The target is a BolA family transcriptional regulator from a Rickettsiales bacterium.

Target sequence: MLEKKRIEEILNISFAPSFLQVIDNSKDHEGHVGVKGNHGETHFYIKMNSDLFKQLNKVQMHQKVYTVLKEEFDRGLHAVQLDLN

Starting nanobody binder, numbered sequentially along its chain: QVQLQESGGGLVQAGGSLRLSCAASGRTFSLYSMGWFRQAPGKEREFVAAIDLSSGITNYADSVKGRFTISRDNAKNTVYLQMNSLKPEDTAVYYCAAVEFEGGIDFDIYWGQGTQVTVSS

The predicted pose of the binder on its target:
């Protein structure tokens, strides 16, 4: 099962986004310490627009996404770059 | 902690309609989103629709926009998927999913067992 697809499923149901783009950048980060010590895909770019963010500042938006993706970090997701609106 | 039970699947002719239901039971007070996914034979599971249980904000996969409507009944802890103008391509097992978010600490997704929808041409 592709980690990208799982991340997309989680974000779609959690935030009902009007726009969602998930890009796997893991090849650009091969050799990073966390990647070598953990199995699986590890670096993603996420651009997401959601009406659920309208009353949140950027820190609050990031915190919600990190919470929602906690299981993926436990599975070996190393880093996400977030562009949230 | 949360149990999801789908119903309403079945066989329908192309152009027809079905309404799926997903009833949540158990510790439902911390659910904040529910939705539907589907999986056709030989394909990956795909997103269909979701609704935020507090705000009512909805979103749909492009392939179902204008034909499917997700809605909720707060009194029954139930969400519905009204499927109109059904096509053979909509044939799949439809899964209900629910997201629990408790105090900003724990995040869990619950899945139903699935209900078969078959659209004949």
């Amino acid at each position: 099962m592709l980690e990208k697809k799982r991340i997309e499923e989680i974000l779609n149901i959690s935030f009902a986004p009007s726009f969602l783009q998930v890009i796997d950048n893991s090849k650009d980060h091969e050799g990073h310490v966390g990647v070598k010590g953990n199995h699986g895909e590890t670096h993603f770019y996420i651009k997401m627009n959601s009406d659920l963010f309208k009353q949140l500042n950027k820190v609050q938006m990031h915190q919600k996404v990190y919470t929602v993706l906690k299981e993926e970090f436990d599975r070996g997701l190393h880093a996400v770059q977030l562009d949230l609106n | 902690q949360v149990q999801l039970q789908e119903s309403g699947g079945g066989l329908v002719q192309a152009g027809g309609s079905l309404r799926l239901s997903c009833a949540a039971s158990g510790r439902t007070f911390s659910l904040y989103s529910m939705g539907w996914f589907r999986q056709a034979p030989g394909k990956e599971r795909e997103f269909v629709a979701a609704i935020d249980l507090s705000s009512g904000i909805t979103n749909y996969a492009d392939s179902v926009k204008g034909r499917f409507t997700i809605s909720r009944d707060n009194a029954k802890n139930t969400v519905y998927l009204q499927m109109n103008s059904l096509k053979p391509e909509d044939t799949a097992v439809y899964y209900c999913a629910a997201v629990e978010f408790e105090g900003g600490i724990d995040f869990d997704i619950y899945w139903g067992q699935g209900t078969q929808v078959t659209v004949s041409s």

Every structure and every effect on binding described here is a computer prediction, not a measurement.

How is the thermodynamic favourability of binding affected by I57T?

Result: It is predicted to rise sharply. In the binder's CDR2 loop, Ile57 rests against the target's Asp51 and Leu52, whereas Thr57 hydrogen-bonds to Asp51. A hydroxyl probably suits this acidic neighbour better than a plain hydrocarbon does. The binder's Ser55 and Phe101 also gain contact with target Asp51 and Val68, respectively. This mutant becomes the current lead.

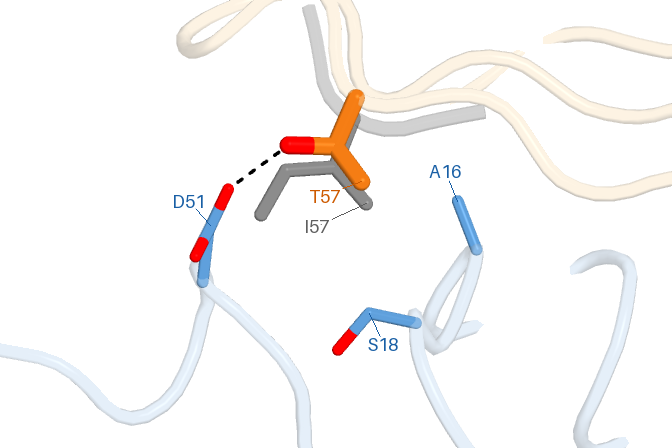
I57T near target Ala16, Ser18 and Asp51, with the old binder laid onto the new pose (old side chain gray, new one orange, target residues blue). In every panel, a dashed line is a polar contact in that particular model; the text goes by what most predictions agree on, which may be fewer bonds.

What does G104L do to affinity for the target?

Result: It raises the predicted affinity. Gly104, in CDR3, has no lasting contact, but leucine reaches the target's Gln60 and Lys64, plausibly using the hydrocarbon stretches of these polar side chains. Nearby, the backbone of binder Gly103 gains a hydrogen bond to target Lys64, and binder Ile105 meets target Gln63. G104L joins the current lead.

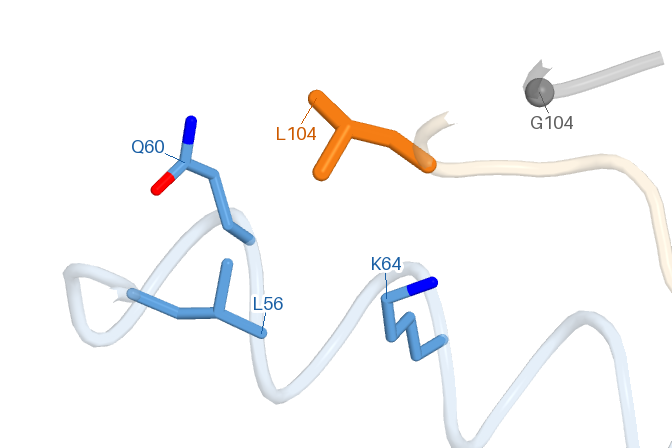
G104L with target Leu56, Gln60 and Lys64.

Briefly: T58F and binding?

Result: Modelled binding is impaired. Thr58, in CDR2, only grazes the target's Pro17, and the larger phenylalanine finds no steady partner. So small a change in contacts does not explain the decline. The mutation is dropped.

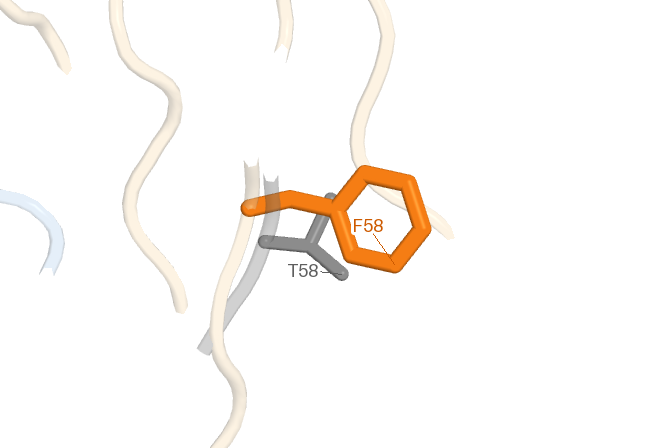
T58F, with no target residue near enough to be drawn.

How does S55T affect the favourability of binding?

Result: It is essentially unaffected in the prediction. At this CDR2 position, serine and threonine both sit against the target's Asp51 and hydrogen-bond to it, so the extra methyl seems to add little. Binder Ile105 loses contact with target Gln63. The current lead keeps Ser55.

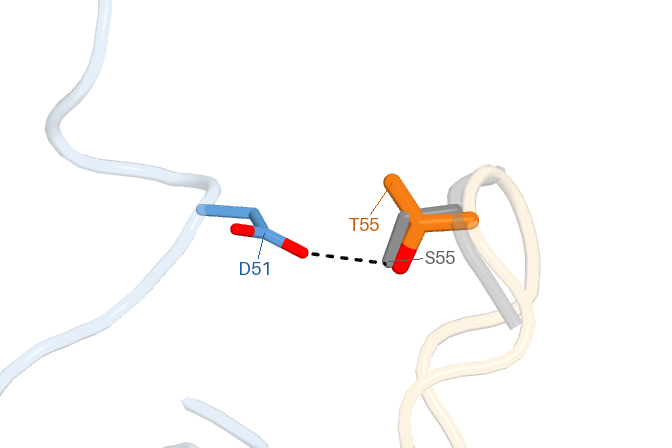
S55T beside target Asp51.

What does T58V+N59E+I105V do to affinity?

Result: It greatly reduces the expected affinity. The mutant cannot be placed reliably on the target, so its contacts are unknown. In the current lead, Thr58 brushes target Pro17, Asn59 touches target Ala16 and hydrogen-bonds to the Pro17 backbone, and Ile105 meets target Gln63. Glutamate cannot donate a hydrogen bond as asparagine does, which may matter, but the effects cannot be separated. None of these mutations is kept.

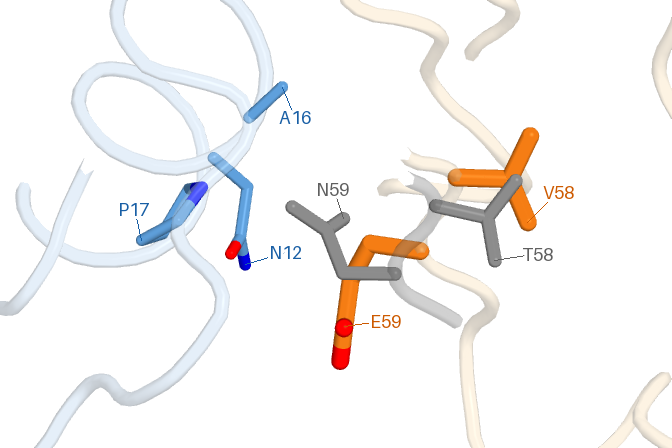
N59E and T58V with target Asn12, Ala16 and Pro17.

In short, what does I109Y mean for binding?

Result: Predicted binding weakens. Both isoleucine and tyrosine at this CDR3 position lie against the target's Ile10, so the contacts offer no explanation. The larger, more polar ring may fit this hydrophobic spot less well. Ile109 stays.

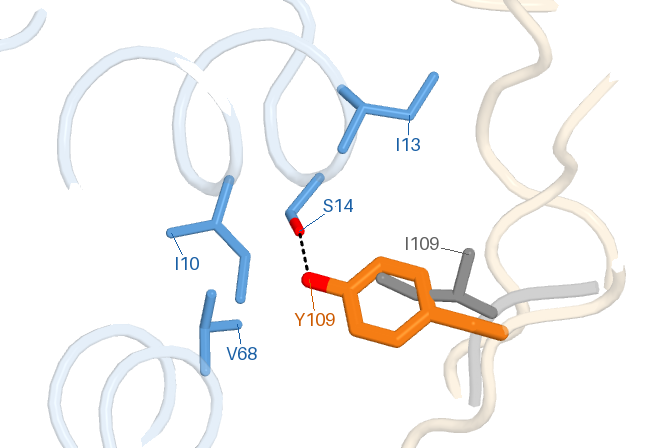
I109Y with target Ile10, Ile13, Ser14 and Val68.

How is the favourability of binding affected by Y32W+S55G+T57S+F101V?

Result: It is computed to fall steeply, and no trustworthy bound arrangement emerges. In the current lead, Tyr32 of CDR1 and Phe101 of CDR3 both cover the target's Ser14, Phe15 and Leu52, while binder Ser55 and Thr57 hydrogen-bond to target Asp51. Enlarging one ring, removing the other and deleting the Ser55 hydroxyl may disturb too much at once. The current lead is unchanged.

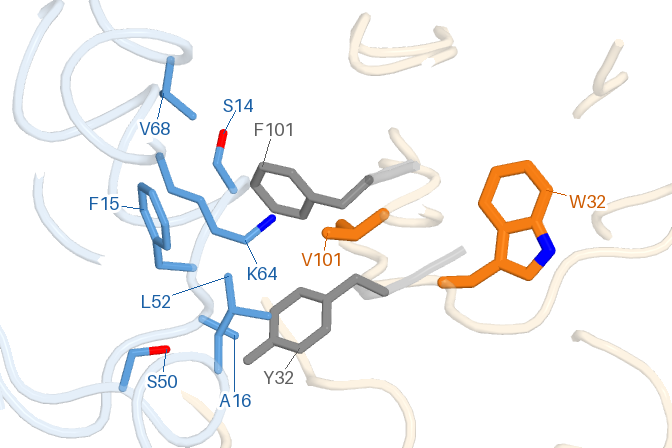
Y32W and F101V laid onto the earlier design's pose, with target residues including Ser14, Phe15, Leu52 and Val68.

What happens to affinity with A50V?

Result: Predicted affinity stays about level. The binder's Ala50, in CDR2, touches target Ile13, and valine extends that reach to Asn12 and Ala16. Binder Glu44 also meets target Leu2, but binder Asn59 loses its contact with Ala16. The gains and the loss may offset each other, and Ala50 is retained.

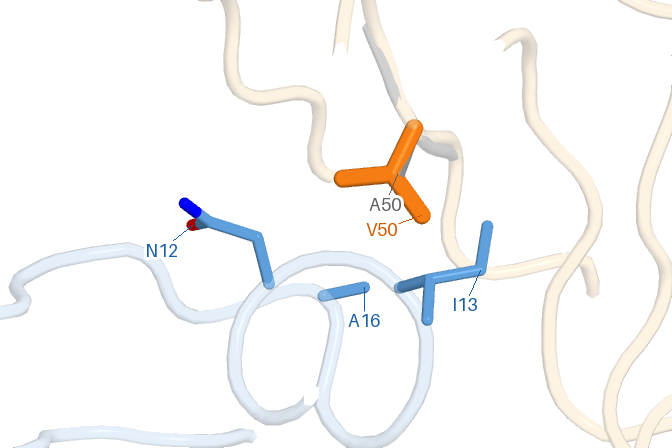
A50V with target Asn12, Ile13 and Ala16.

Briefly: Y32G+S33P+D52A and binding?

Result: Little effect is predicted. Glycine gives up all of Tyr32's contacts, including hydrogen bonds to target Ser50 and the backbone of Phe15 and Leu52. Next door in CDR1, proline trades Ser33's hydrogen bond to the target's Ile13 backbone for contact with Ser14, Phe15, Ala16 and Leu52, perhaps standing in for the lost ring. In CDR2, D52A removes a negative charge close to target Asp51. The mutant is not carried forward.

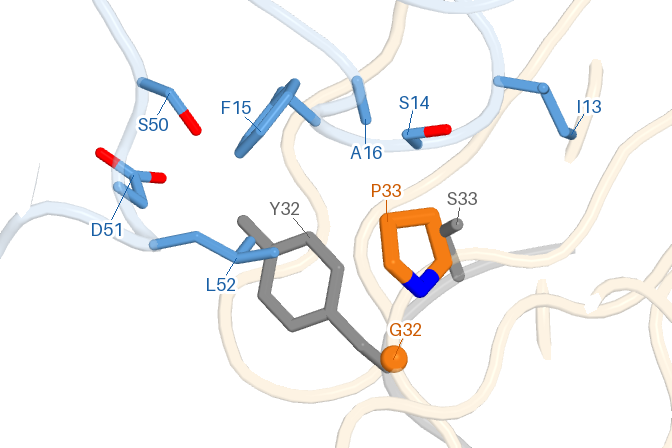
S33P and Y32G with target residues including Ile13, Ser14, Phe15, Ala16 and Leu52.

How does the favourability of binding respond to D52A+G103S+I105T?

Result: It goes up in the prediction. The binder's Asp52 sits near the like-charged Asp51 of the target, whereas neutral Ala52 just skims target Ala16. In CDR3, Ser103 keeps the backbone hydrogen bond to target Lys64, and Thr105 keeps the contact with target Gln63. Relief of repulsion is a plausible reason, although D52A is not tested alone. All three mutations enter the current lead.

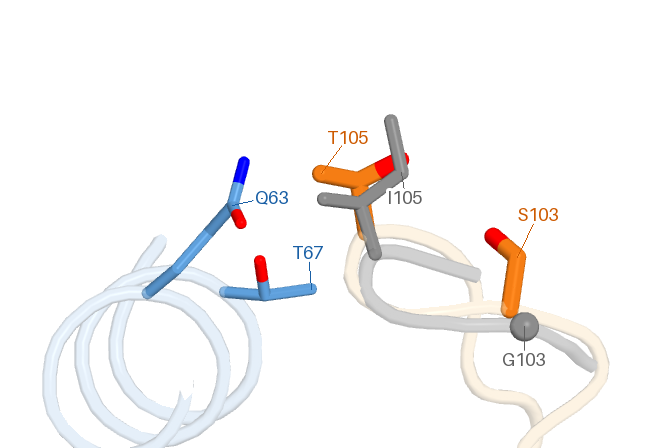
I105T and G103S with target Gln63 and Thr67.

What does T57S+L104R+D106Y+F107V do to affinity for the target?

Result: It lowers the modelled affinity a great deal. Where Leu104 nestles against target Gln60 and Lys64, Arg104 makes only glancing contacts and brings a positive charge near the lysine. Ser57 still bonds to target Asp51, position 106 still grazes target Thr67, and Val107 touches Thr67 as well as Phe107's partner, target Val68. Farther off, binder Tyr32 loses its hold on target Ser14, Phe15 and the Leu52 backbone. No single mutation can be blamed, and all are discarded.

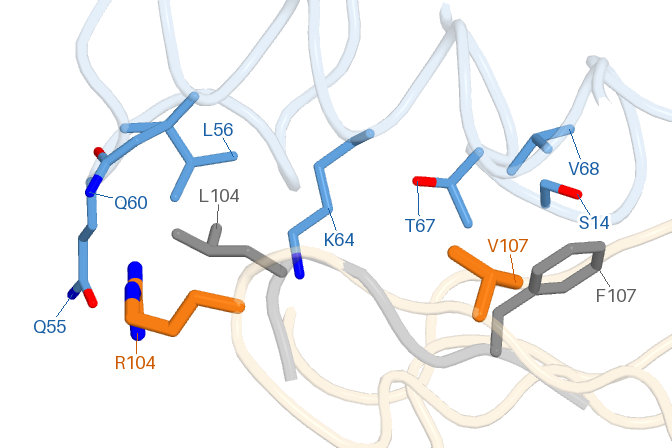
L104R and F107V with target residues including Gln60, Lys64, Thr67 and Val68.

And S33P by itself, for binding?

Result: It impairs predicted binding. Pro33 touches target Ala16 and Leu52 but forfeits serine's hydrogen bond to the Ile13 backbone. The binder's Tyr32 also loses contact with target Ser14 and Phe15, along with its bond to the Leu52 backbone. Since proline covers more of this patch when position 32 is glycine, proline and tyrosine may compete for room. The current lead keeps Ser33.

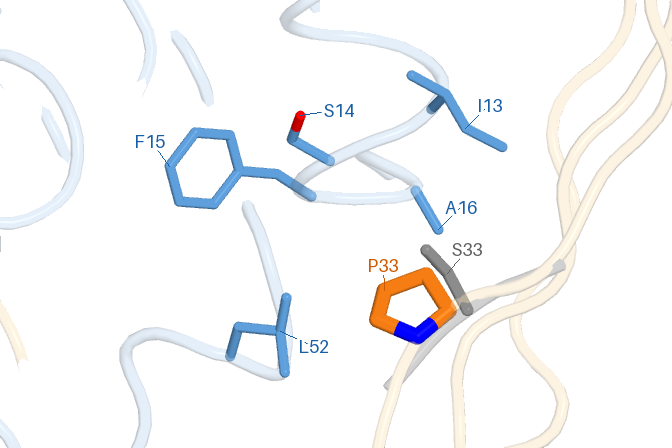
S33P with target Ile13, Ser14, Phe15, Ala16 and Leu52.

How is the thermodynamic favourability of binding affected by Y32W+G35Q+N59Y+F101Y?

Result: A large drop is predicted, with a placement too uncertain to read contacts from. Each mutation enlarges a residue facing the target. In the current lead, Tyr32 and Phe101 share the surface around target Phe15 and Leu52, Gly35 of CDR1 lies just within reach of target Ile13, and Asn59 bonds to the backbone of target Pro17. Crowding is a reasonable guess, but its source cannot be singled out. The mutant is set aside.

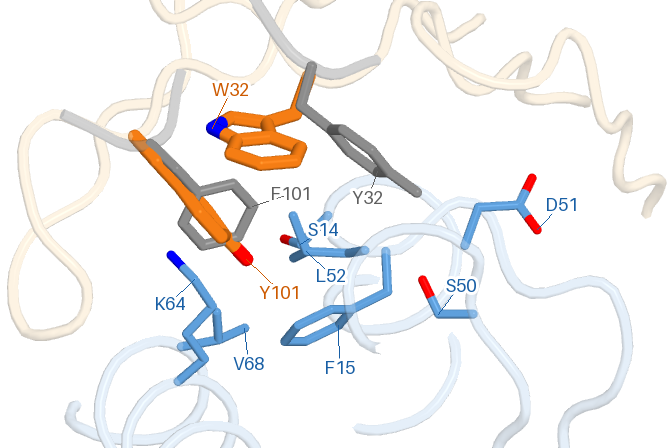
F101Y and Y32W laid onto the earlier design's pose, with target residues including Phe15, Leu52, Lys64 and Val68.

What does T57S alone do to affinity?

Result: It leaves the computed affinity much as it is. Serine loses threonine's contact with target Ser18 but preserves the hydrogen bond to Asp51, suggesting that the hydroxyl matters more than the methyl. Other contacts shuffle: for example, binder Ser55 loses its bond to Asp51, while binder Ser33 gains one to the backbone of target Ser14. Thr57 stays.

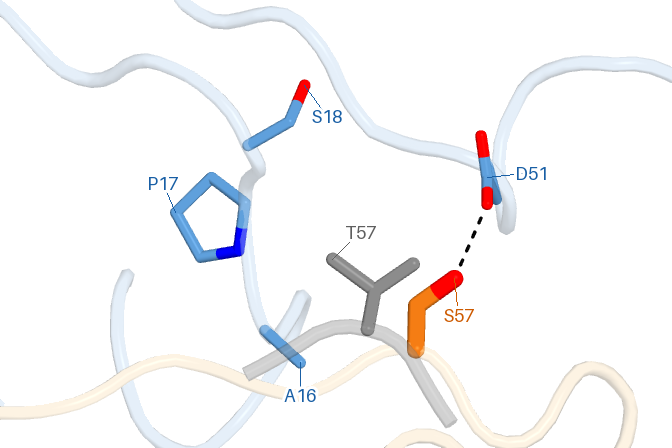
T57S with target Ala16, Pro17, Ser18 and Asp51.

Briefly: Y32F and binding?

Result: No appreciable effect is predicted. Phenylalanine still lies against target Ser14, Phe15 and Leu52, but tyrosine's hydrogen bonds to target Ser50 and the nearby backbone disappear. Those bonds apparently bring little net benefit, perhaps because they only replace bonds to water. The current lead retains Tyr32.

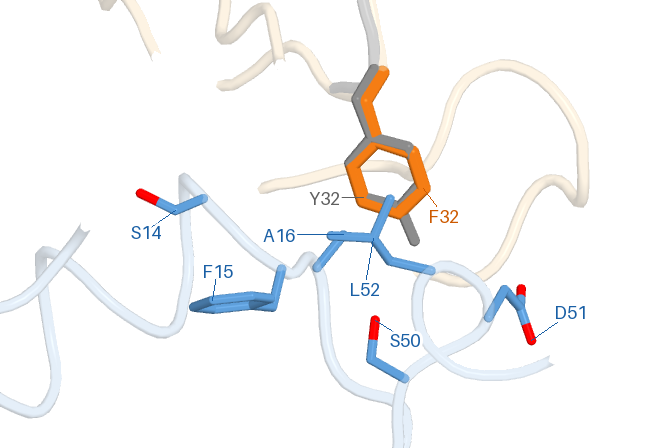
Y32F with target residues including Ser14, Phe15, Ser50 and Leu52.

How does I51V+T57S+N59D+F107L affect the favourability of binding?

Result: It is predicted to go down markedly. Asp59 touches target Ala16 and Pro17 but lacks asparagine's hydrogen bond to the Pro17 backbone. Val51 in CDR2 still only brushes target Ala16, Ser57 still bonds to target Asp51, and Leu107 still meets target Val68. The binder's Tyr32 and Phe101 lose target Ser14 and gain Lys64 and Thr67, respectively, and Phe101 also loses target Phe15. Replacing a donor with a negative charge at position 59 may contribute, though this mutant does not isolate it. Nothing is kept.

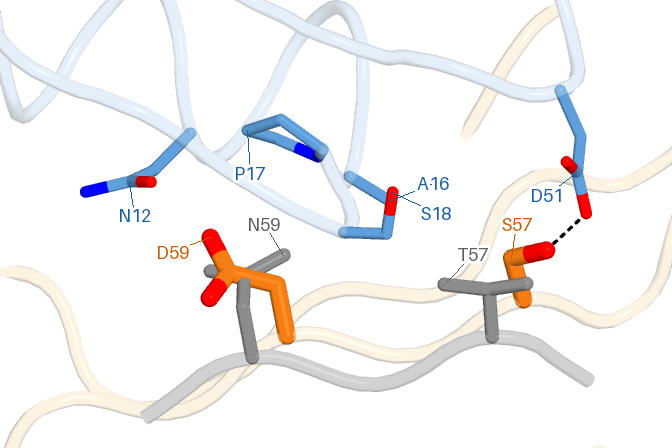
N59D and T57S with target Asn12, Ala16, Pro17, Ser18 and Asp51.

What does Y32D+S33P+T58S+E102P do to affinity?

Result: It raises the expected affinity. Asp32 keeps only tyrosine's contact with target Leu52, while Pro33 exchanges serine's hydrogen bond for a spread across target Ser14, Phe15, Ala16 and Leu52. This fits the idea that proline needs a small neighbour. Neither Ser58 nor Pro102 holds the target steadily, though proline may stiffen CDR3. Binder Phe101 loses target Ser14 and Leu52, and binder Ser103 loses its bond to target Lys64, so the contacts do not clearly explain the gain. This mutant becomes the current lead.

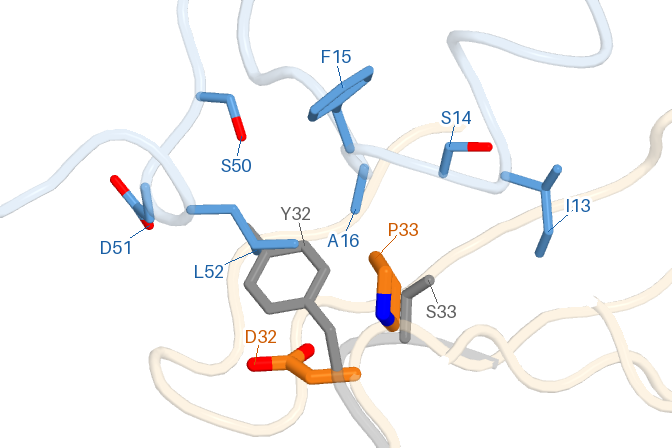
Y32D and S33P with target residues including Ser14, Phe15, Ala16 and Leu52.

In short, what does D32Y+P33S+S103G+T105I mean for binding?

Result: Modelled binding is about the same. With these starting residues restored, Tyr32 engages target Phe15, Ser50 and Leu52, and Ser33 bonds to the backbone of target Ile13 and Ser14. The Gly103 backbone bonds to target Lys64, while Ile105 leaves target Gln63 and skims Thr67. Binder Phe101 regains target Ser14 and Leu52, but other contacts go, including a bond from binder Asn59 to target Asn12. The two sets of residues appear to be comparable alternatives, and the current lead stands.

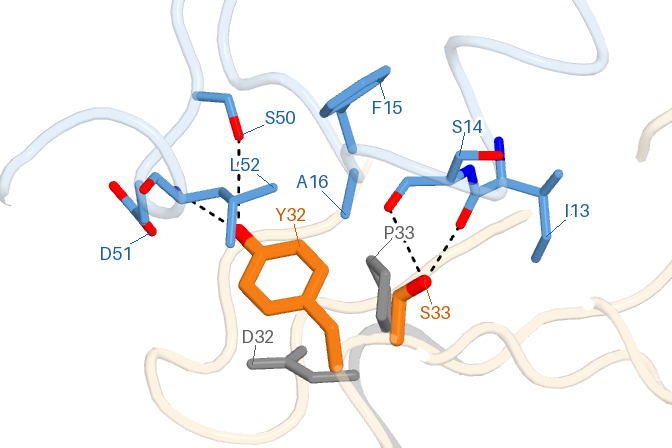
P33S and D32Y with target residues including Ile13, Ser14, Phe15, Ser50 and Leu52.

The best design overall carries Y32D+S33P+D52A+I57T+T58S+E102P+G103S+G104L+I105T. Its interface is confidently modelled, and it is predicted to bind far better than the starting nanobody.

Final sequence: QVQLQESGGGLVQAGGSLRLSCAASGRTFSLDPMGWFRQAPGKEREFVAAIALSSGTSNYADSVKGRFTISRDNAKNTVYLQMNSLKPEDTAVYYCAAVEFPSLTDFDIYWGQGTQVTVSS

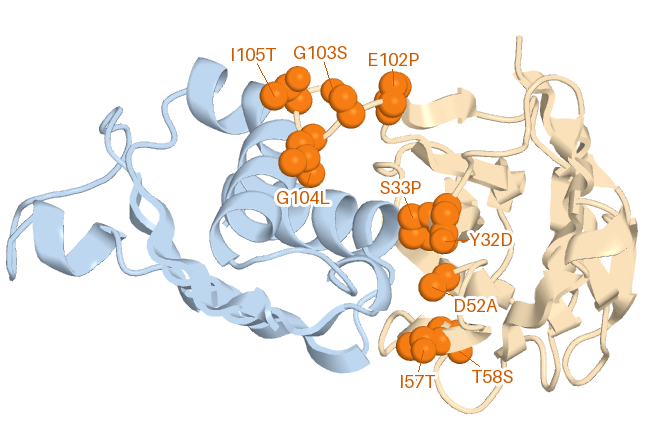
The whole final complex, with the target pale blue, the binder pale orange and the side chains that differ from the start as orange spheres.

Against this target, the predictions favor largely nonpolar cover for its Ile10, Ile13, Phe15, Ala16, Leu52 and Val68. The binder's Phe37, Ala50, Ala97 and Val99 surround target Ile13, while its Phe101 and Phe107 reach target Val68. In CDR1, either an aromatic residue at 32 with Ser33, or a small residue at 32 with Pro33, can cover target Phe15 and Leu52.

Around that core, the clearest predicted gains come from a small hydroxyl side chain at binder position 57, facing target Asp51, and from leucine at 104, lying along target Gln60 and Lys64. With less certainty, since the evidence comes from combined mutations, the predictions also favor a neutral residue at binder position 52 and asparagine at 59, bonded to the backbone of target Pro17.

On the binder, they disfavor phenylalanine at 58, tyrosine at 109 and Pro33 beside Tyr32. Every mutant that replaces Asn59, Phe101 or Phe107 is predicted to bind far worse, always with other mutations present, so these residues are safest left in place.